# Substitutions in a minibinder for an HTH-like domain

The target is an HTH-like (helix-turn-helix-like) domain-containing protein from Sphingomonadales, possibly represented here by only one domain. The binding site combines a helical face with a short strand near the C-terminus.

Target sequence: MQISQLAKILSERVANAGKGERVTQIHLFGIEFADEIGSAANQVVEASDIDNSYATEVRKGMRLAQFVQRR

Starting sequence of the 82-residue minibinder: GEEYYLKDPNGNELKGLILSVDNGKISATYDDPGTSDKVKEAIAAFNAAMSSSSDDDDDDEEDRKFDKALDKLISAAKAENQ

Computed backbone of the complex, before any changes:
């Protein structure tokens, strides 16, 4: 996937997030798209509607991705 | 919410360790309340790192803190499973 496509998904998930659920949606995005993001987390966040400070939250999700499996 | 189970770096399930998405946050729990203090401490540190955000820390330091907490959790749960 392209960076712009990933950024659109991230922006939409955060925009649609319930009250207090923005950071969780960012973590889940990192889990789901870790392979597609690769090393480009900063670039994806820069292209998105969310603040650049949230890049660290995307990376938290990406690190979890290799250790988690949906039940 | 959703629940995930965790695995070690070799892909082996870490039984008892659950990552849940609930009330707007991702948190770890162990389903045996009689688990060791080492596992309980690792869970608390991981949950604190998951919800931590500080303007005082740079991104590299924040990343390192999270990596350490995650590594501690995986190691403690792996030891408990043995």
């Amino acid at each position: 996937m392209q960076i712009s496509q990933l950024a659109k998904i991230l922006s939409e998930r955060v925009a649609n997030a319930g009250k207090g659920e923005r950071v969780t949606q960012i973590h889940l995005f990192g889990i789901e798209f870790a392979d597609e993001i690769g090393s480009a987390a900063n670039q994806v966040v820069e292209a998105s509607d969310i603040d650049n400070s949230y890049a660290t939250e995307v990376r938290k999700g990406m690190r979890l991705a290799q250790f988690v499996q949906r039940r | 919410g959703e629940e995930y189970y965790l695995k070690d770096p070799n892909g082996n399930e870490l039984k008892g360790l659950i990552l849940s998405v609930d009330n707007g946050k991702i948190s770890a729990t162990y389903d045996d309340p009689g688990t060791s203090d080492k596992v309980k401490e690792a869970i608390a540190a991981f949950n604190a790192a998951m919800s931590s955000s500080s303007d005082d820390d740079d991104d590299d330091e924040e990343d390192r803190k999270f990596d350490k907490a995650l590594d501690k959790l995986i190691s403690a749960a792996k030891a408990e499973n043995q």

All structures and outcomes described here are computed rather than measured.

In the starting model, the binder's first strand forms backbone hydrogen bonds with the target's Phe67 and Gln69, and the loop just before it forms another with Arg71. The binder's helices lie against target Lys60, Arg63 and Leu64, while its other strands reach Thr24, His27 and Leu28. Each variant is compared with the parent sequence, the best design up to that point. Substitutions always refer to the binder.

## The strand pairing and the charged helical face

The first variant is Glu3Gln. The original glutamate forms both a backbone hydrogen bond and a salt bridge with target Arg71. Predicted binding is essentially unchanged, and the parent sequence stays. Glutamine keeps the backbone bond and rests against the arginine, suggesting that the charge pair is dispensable.

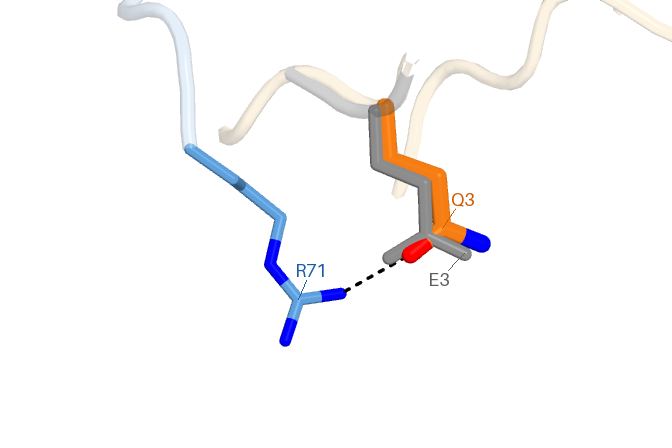
Glu3Gln beside target Arg71, with the old side chain in gray, the new one in orange and target residues in blue. In every panel, a dashed line is a polar contact in that particular model; a bond that most other predictions lack is treated as absent in the text.

Tyr4Leu/Leu6Thr/Ile18Leu/Glu62Gln changes four contacts at once. Tyr4 lies against target Leu28, Val68, Gln69 and Arg70, Leu6 against Phe67 and Val68, and Ile18 against Arg71. Glu62 touches target Thr56 and pairs with Lys60, but sits near the like-charged Glu57.

The variant ranks level with the parent sequence and is set aside. Leu4 retains only target Val68 and Arg70, Thr6 and Gln62 merely graze the target, and Leu18 has no lasting contact. The binder's Glu3 loses its backbone bond, while its Lys7 gains target Gln66. Relief of the repulsion with Glu57 may offset some losses, but the effects cannot be separated.

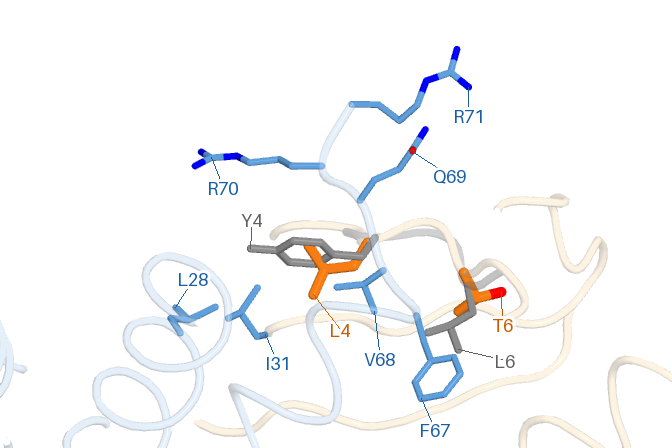
Tyr4Leu and Leu6Thr with target Leu28, Ile31 and Phe67 through Arg71.

Ser52Ala alters a loop residue whose backbone hydrogen-bonds to target Lys60. By the model, the variant is no more or less likely to bind, and it is not retained. Alanine makes the same bond, which does not require the serine hydroxyl.

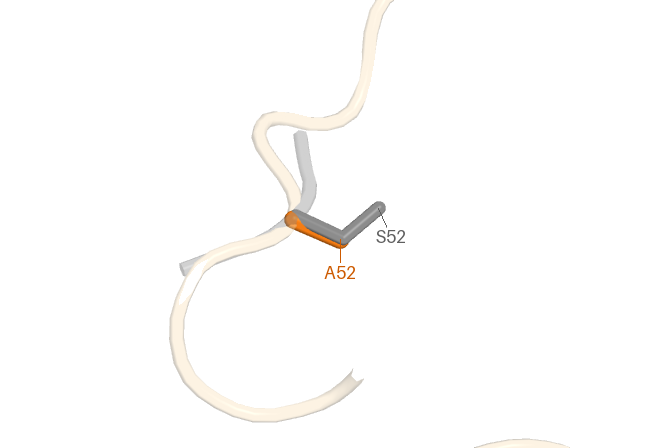
Ser52Ala, with no target residue near enough to be drawn.

In the second helix, Asp67Ser replaces a side chain that lies against target Arg63 and forms a salt bridge with it. The ranking holds steady, so the parent sequence stands. Serine hydrogen-bonds to the same arginine, and a neutral polar partner appears sufficient here.

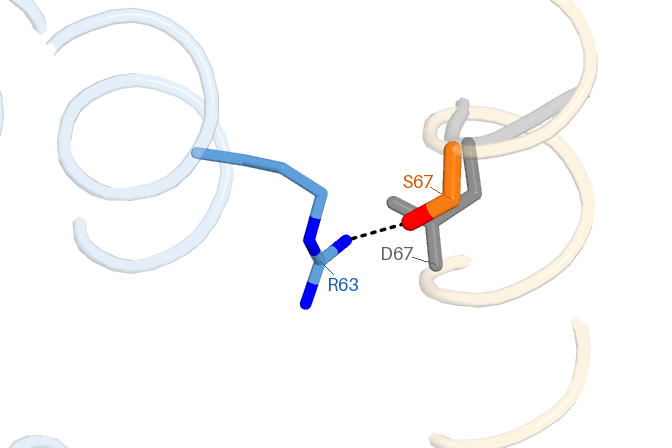
Asp67Ser next to target Arg63.

## The first strand beside Phe67 and Val68

Lys7Leu changes a residue that meets target Phe67 through both a backbone hydrogen bond and side-chain contact. The substitution is expected to enhance affinity, and the variant becomes the parent sequence. Leucine preserves both interactions and also reaches target Val68 and Gln69, although the binder's Leu6 draws away from Phe67. A nonpolar side chain probably suits this largely hydrophobic surface better than a flexible, charged one.

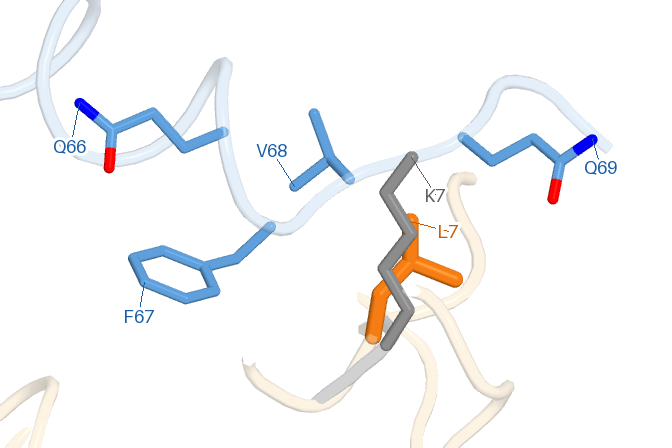
Lys7Leu with target Gln66, Phe67, Val68 and Gln69.

The next variant is Leu7Ile/Asp8Ala/Glu62Asn/Phe66Ile. Leu7 makes the contacts just described, Asp8 only brushes target Phe67, and Glu62 lies among Thr56, Glu57 and Lys60. The binder's Phe66 covers target Lys60, Arg63 and Leu64.

This variant ranks far lower and is discarded. The model finds no reliable placement for it, so its contacts cannot be read. Losing the broad ring at position 66 or branching the side chain closer to the backbone at position 7 could disturb the fit, but neither change is tested alone.

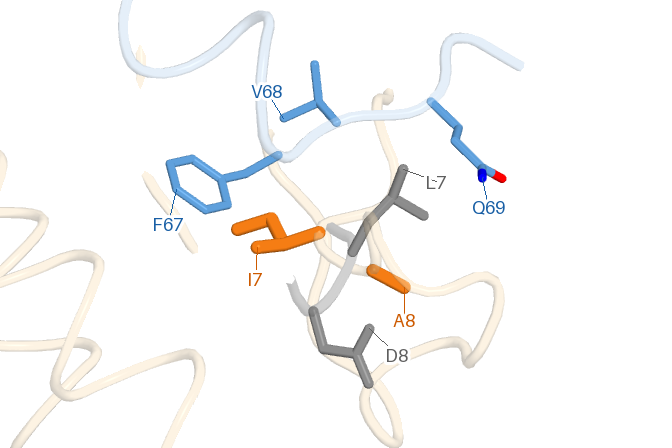
Leu7Ile and Asp8Ala near target Phe67, Val68 and Gln69.

In Tyr4Leu/Leu6Ile/Ile26Phe/Glu62Gln, the tyrosine being replaced contacts target Val68, Gln69 and Arg70. Leu6 now only skims Phe67 and Val68, Ile26 rests on His27, and Glu62 is still beside Thr56, Glu57 and Lys60.

Predicted binding is weaker, and the parent sequence remains. Phe26 spreads across target Thr24, His27 and Leu28, but Leu4 loses Gln69, and Ile6 and Gln62 make only marginal contact. The binder's Ile18 and Val21 also lose target Arg71 and Leu28, respectively. Tyr4Leu and Glu62Gln appeared earlier in a neutral combination, so the decline may reflect the other substitutions or the changed parent sequence.

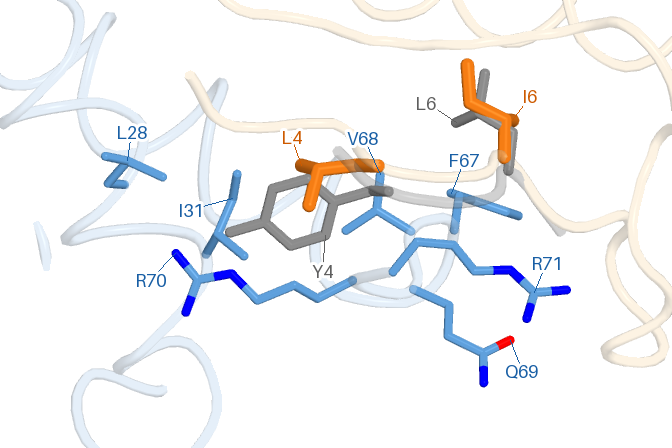
Tyr4Leu and Leu6Ile alongside target Leu28, Ile31 and Phe67 through Arg71.

Leu6Phe addresses the same glancing contact with target Phe67 and Val68, this time in isolation. The variant is more likely to bind, by the model, and is carried forward. The ring settles on Val68, while the binder's Tyr4 gains target Ile31 and its Tyr5 adds a hydrogen bond to Gln69.

There are apparent costs: binder Leu7 loses target Val68 and Gln69, Pro9 loses Phe67, and Glu2 approaches the like-charged Glu32. The larger side chain may nevertheless fill the space beside the target strand better and reseat its neighbors.

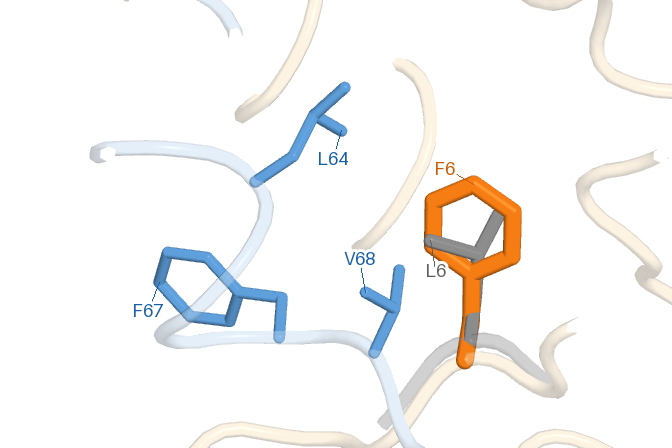
Leu6Phe with target Leu64, Phe67 and Val68.

## The surface from Thr24 to Ile31 and the adjoining strand

Ile26Met replaces a third-strand residue that now contacts target Thr24. No appreciable change in affinity is predicted, and isoleucine stays. Methionine reaches His27, Leu28 and Ile31 instead, showing that touching more of the target does not necessarily improve a design.

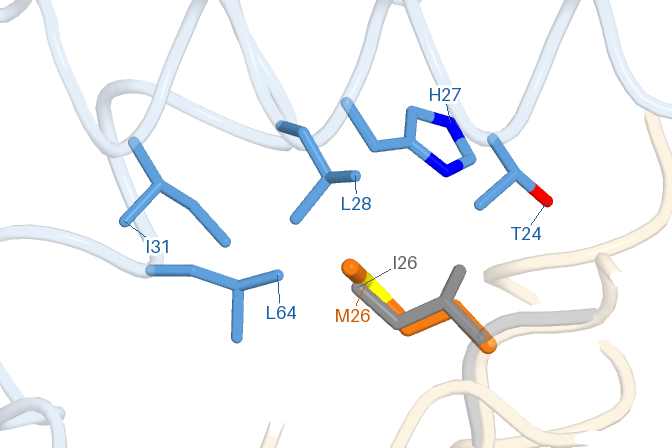
Ile26Met among target Thr24, His27, Leu28, Ile31 and Leu64.

Tyr5Ser/Ile26Tyr/Glu62Ser/Asp67Asn spans much of the interface. Tyr5 hydrogen-bonds to target Gln69, including through the backbone, and lies against Gln69 and Arg71. Ile26 rests on target Thr24, Glu62 now scarcely reaches Thr56, and Asp67 forms its salt bridge with Arg63.

The combination ranks higher and becomes the parent sequence. Ser5 keeps the backbone pairing and hydrogen-bonds to target Arg71, Ser62 hydrogen-bonds to Thr56, Tyr26 stays on Thr24, and Asn67 lies against Arg63 without a salt bridge. Binder Leu7 regains target Val68 and Gln69, and Lys25 regains a backbone bond to Thr24. Glu2 moves away from target Glu32, while Val21 loses Leu28. The short hydroxyl side chains may suit these polar edges, although no single substitution can take the credit.

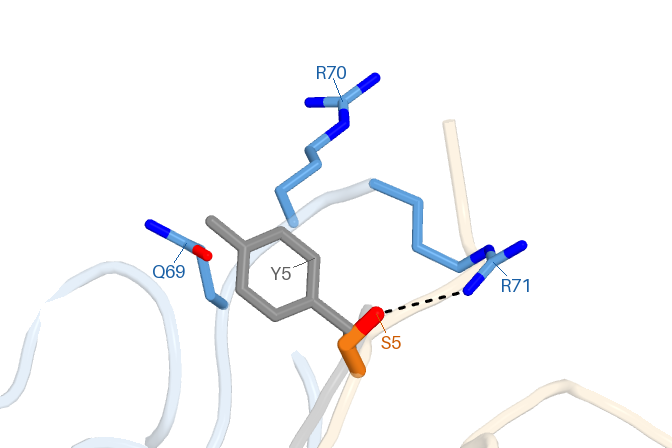
Tyr5Ser beside target Gln69, Arg70 and Arg71.

Tyr4Trp enlarges a ring that spans target Leu28, Ile31, Val68, Gln69 and Arg70. Predicted binding is about as strong as before, and the substitution is not adopted. Tryptophan keeps all of these but Leu28. Elsewhere, binder Glu13 pairs with target Arg71 and Tyr26 reaches His27. The site seems to accept extra bulk without rewarding it.

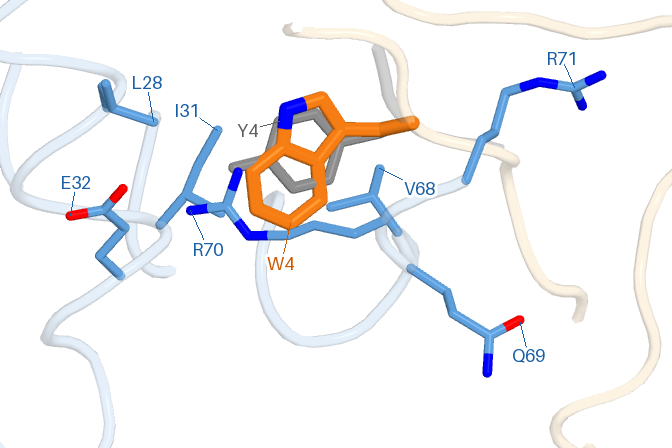
Tyr4Trp with target Leu28, Ile31, Glu32 and Val68 through Arg71.

Tyr4Phe removes the hydroxyl from that same widely contacting tyrosine. The variant ranks alongside the parent sequence, which is kept. Phenylalanine touches the same target residues, and binder Asn67 gains a hydrogen bond to target Arg63. The carbon framework of the ring, rather than its hydroxyl, probably supplies the useful contact.

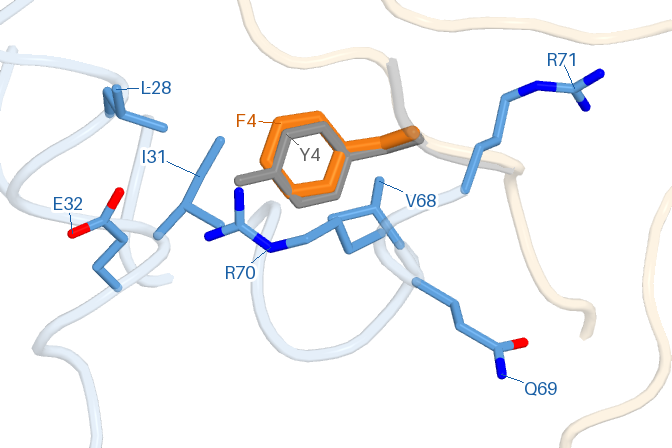
Tyr4Phe against target Leu28, Ile31, Glu32 and Val68 through Arg71.

## The loops and the hydrophobic contacts

Asp55Glu lengthens a loop residue that has no persistent contact with the target. The model finds binding about equally likely, and aspartate remains. Glutamate also stays clear of the target, which probably explains the indifference.

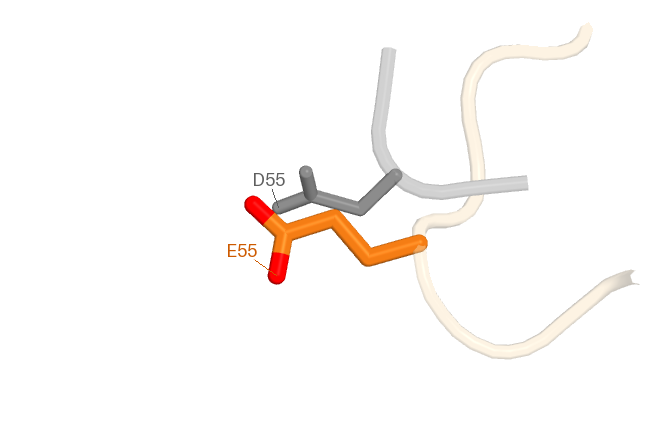
Asp55Glu, with no target residue within drawing range.

Asn23Asp places a charge at another loop position without a stable target contact. The ranking is much the same, and the parent sequence is unchanged. Aspartate finds no partner on the target, so its charge appears to matter little.

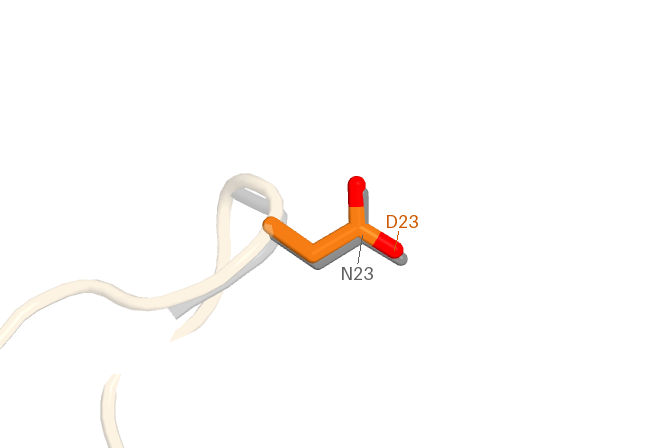
Asn23Asp, shown without target residues because none is close enough.

Tyr4Arg/Leu7Pro/Phe46Asn/Phe66Arg alters both the strand and the helices. Tyr4 bridges target Leu28 and Ile31 to the terminal strand, and Leu7 pairs with Phe67 while touching Val68 and Gln69. Phe46 and Phe66 both lie on target Leu64, with Phe66 also covering Lys60 and Arg63.

Predicted binding is far weaker, and the variant is dropped. No dependable complex emerges, so any explanation rests on general chemistry. Proline lacks the backbone amide hydrogen used in strand pairing, polar groups replace aromatic rings, and the arginines add positive charge near basic target residues. Any of these could contribute, as could damage to the binder's own fold.

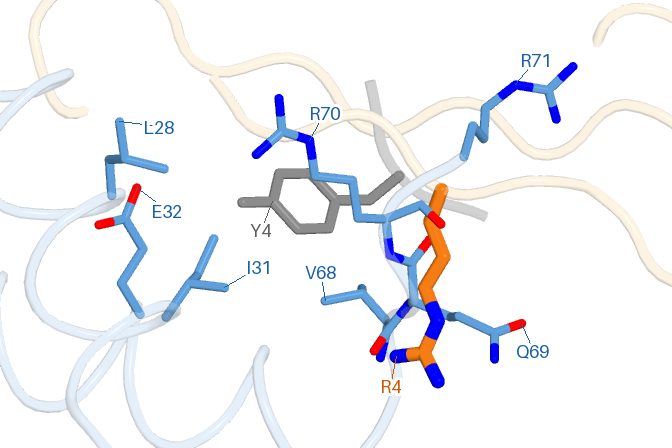
Tyr4Arg, overlaid on the parent sequence's pose, with target Leu28, Ile31, Glu32 and Val68 through Arg71.

Glu13Leu changes a loop residue that only just reaches target Arg71. It is expected to leave affinity about the same and is not carried forward. Leucine makes no sustained contact, and binder Leu7 loses target Val68. Position 13 seems too peripheral for a hydrophobic group to help.

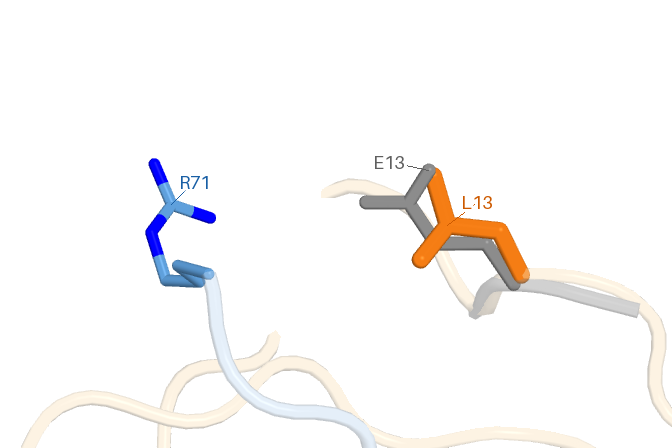
Glu13Leu near target Arg71.

## The contacts with Arg59 and Lys60

Asp63Glu adds one methylene group to a helix residue that lies against target Arg59 and forms a salt bridge with it. The variant is much less likely to bind, by the model, so aspartate stays.

Glutamate preserves both interactions, and binder Glu13, Val21 and Tyr26 gain target Arg71, Leu28 and His27, respectively. However, the backbone bonds from binder Lys25 to target Thr24 and from Ala49 to Lys60 disappear, as does the contact of Met50 with His27. The longer side chain may keep its salt bridge only by shifting the binder, though the contacts do not fully explain so large a decline.

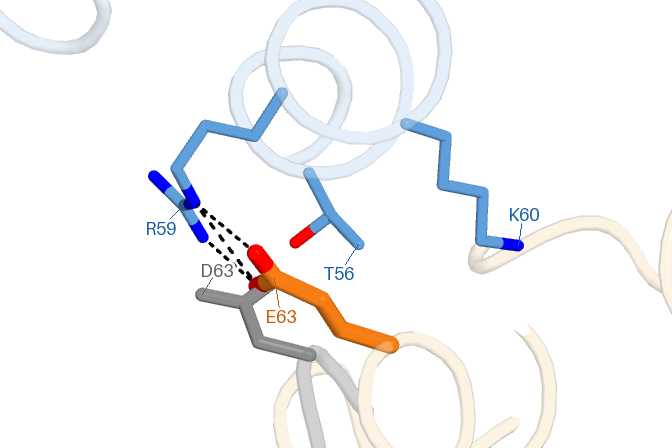
Asp63Glu with target Thr56, Arg59 and Lys60.

Ala49Asp changes a first-helix residue whose backbone hydrogen-bonds to target Lys60. The substitution is expected to reduce affinity sharply and is rejected. Despite the nearby lysine, aspartate forms no stable target contact. The binder also loses the salt bridge from its Asp59 to target Arg59, the bond from Lys25 to Thr24 and the contact of Tyr4 with Leu28.

Binder Val21 reaches target Leu28 and Tyr26 hydrogen-bonds to His27, but Glu2 again nears Glu32. A larger, charged group at position 49 probably disturbs the way the helix sits against the target.

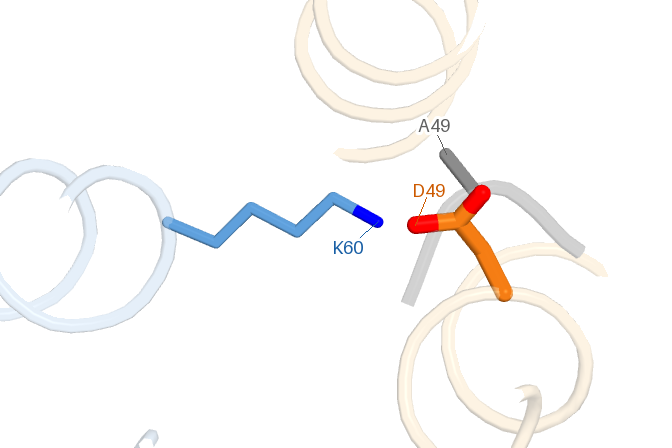
Ala49Asp beside target Lys60.

## The interface as a whole

The best design carries Tyr5Ser/Leu6Phe/Lys7Leu/Ile26Tyr/Glu62Ser/Asp67Asn. It ranks far higher than the starting design, and its interface is predicted with confidence.

Final sequence: GEEYSFLDPNGNELKGLILSVDNGKYSATYDDPGTSDKVKEAIAAFNAAMSSSSDDDDDDESDRKFNKALDKLISAAKAENQ

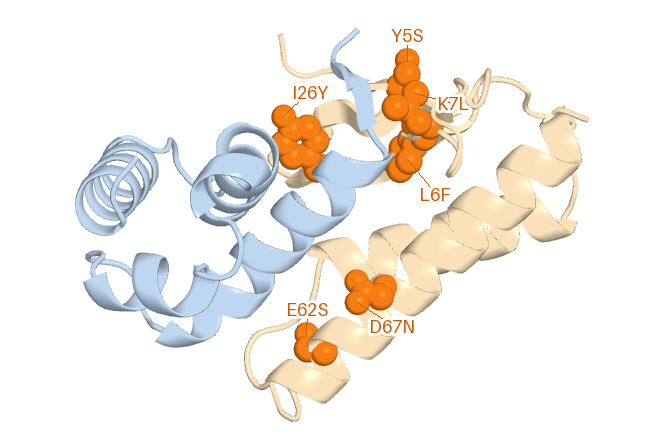
The final complex, with the target in pale blue, the binder in pale orange and side chains that differ from the start as orange spheres.

The predictions favor a binder that pairs its backbone with target Phe67, Gln69 and Arg71 and covers the adjacent nonpolar surface. Phenylalanine at binder position 6 and leucine at 7 each improve predicted binding as single substitutions. Position 4 accepts any of the three aromatic rings tried. Binder Phe46, Met50, Phe66 and Leu70 surround target Leu64 in the final model, although none is tested alone.

At the polar edges, the favored design has serines at positions 5 and 62, tyrosine at 26 and asparagine at 67, which are supported only as a group. The salt bridges at binder positions 3 and 67 appear optional, and the loop substitutions at 13, 23, 52 and 55 offer no gain.

The predictions are particularly sensitive near target Arg59 and Lys60, where they favor the short aspartate at binder position 63 and the small, uncharged alanine at 49. They argue against lengthening the first or placing an acid at the second, and against combinations that remove Leu7 and Phe66 together.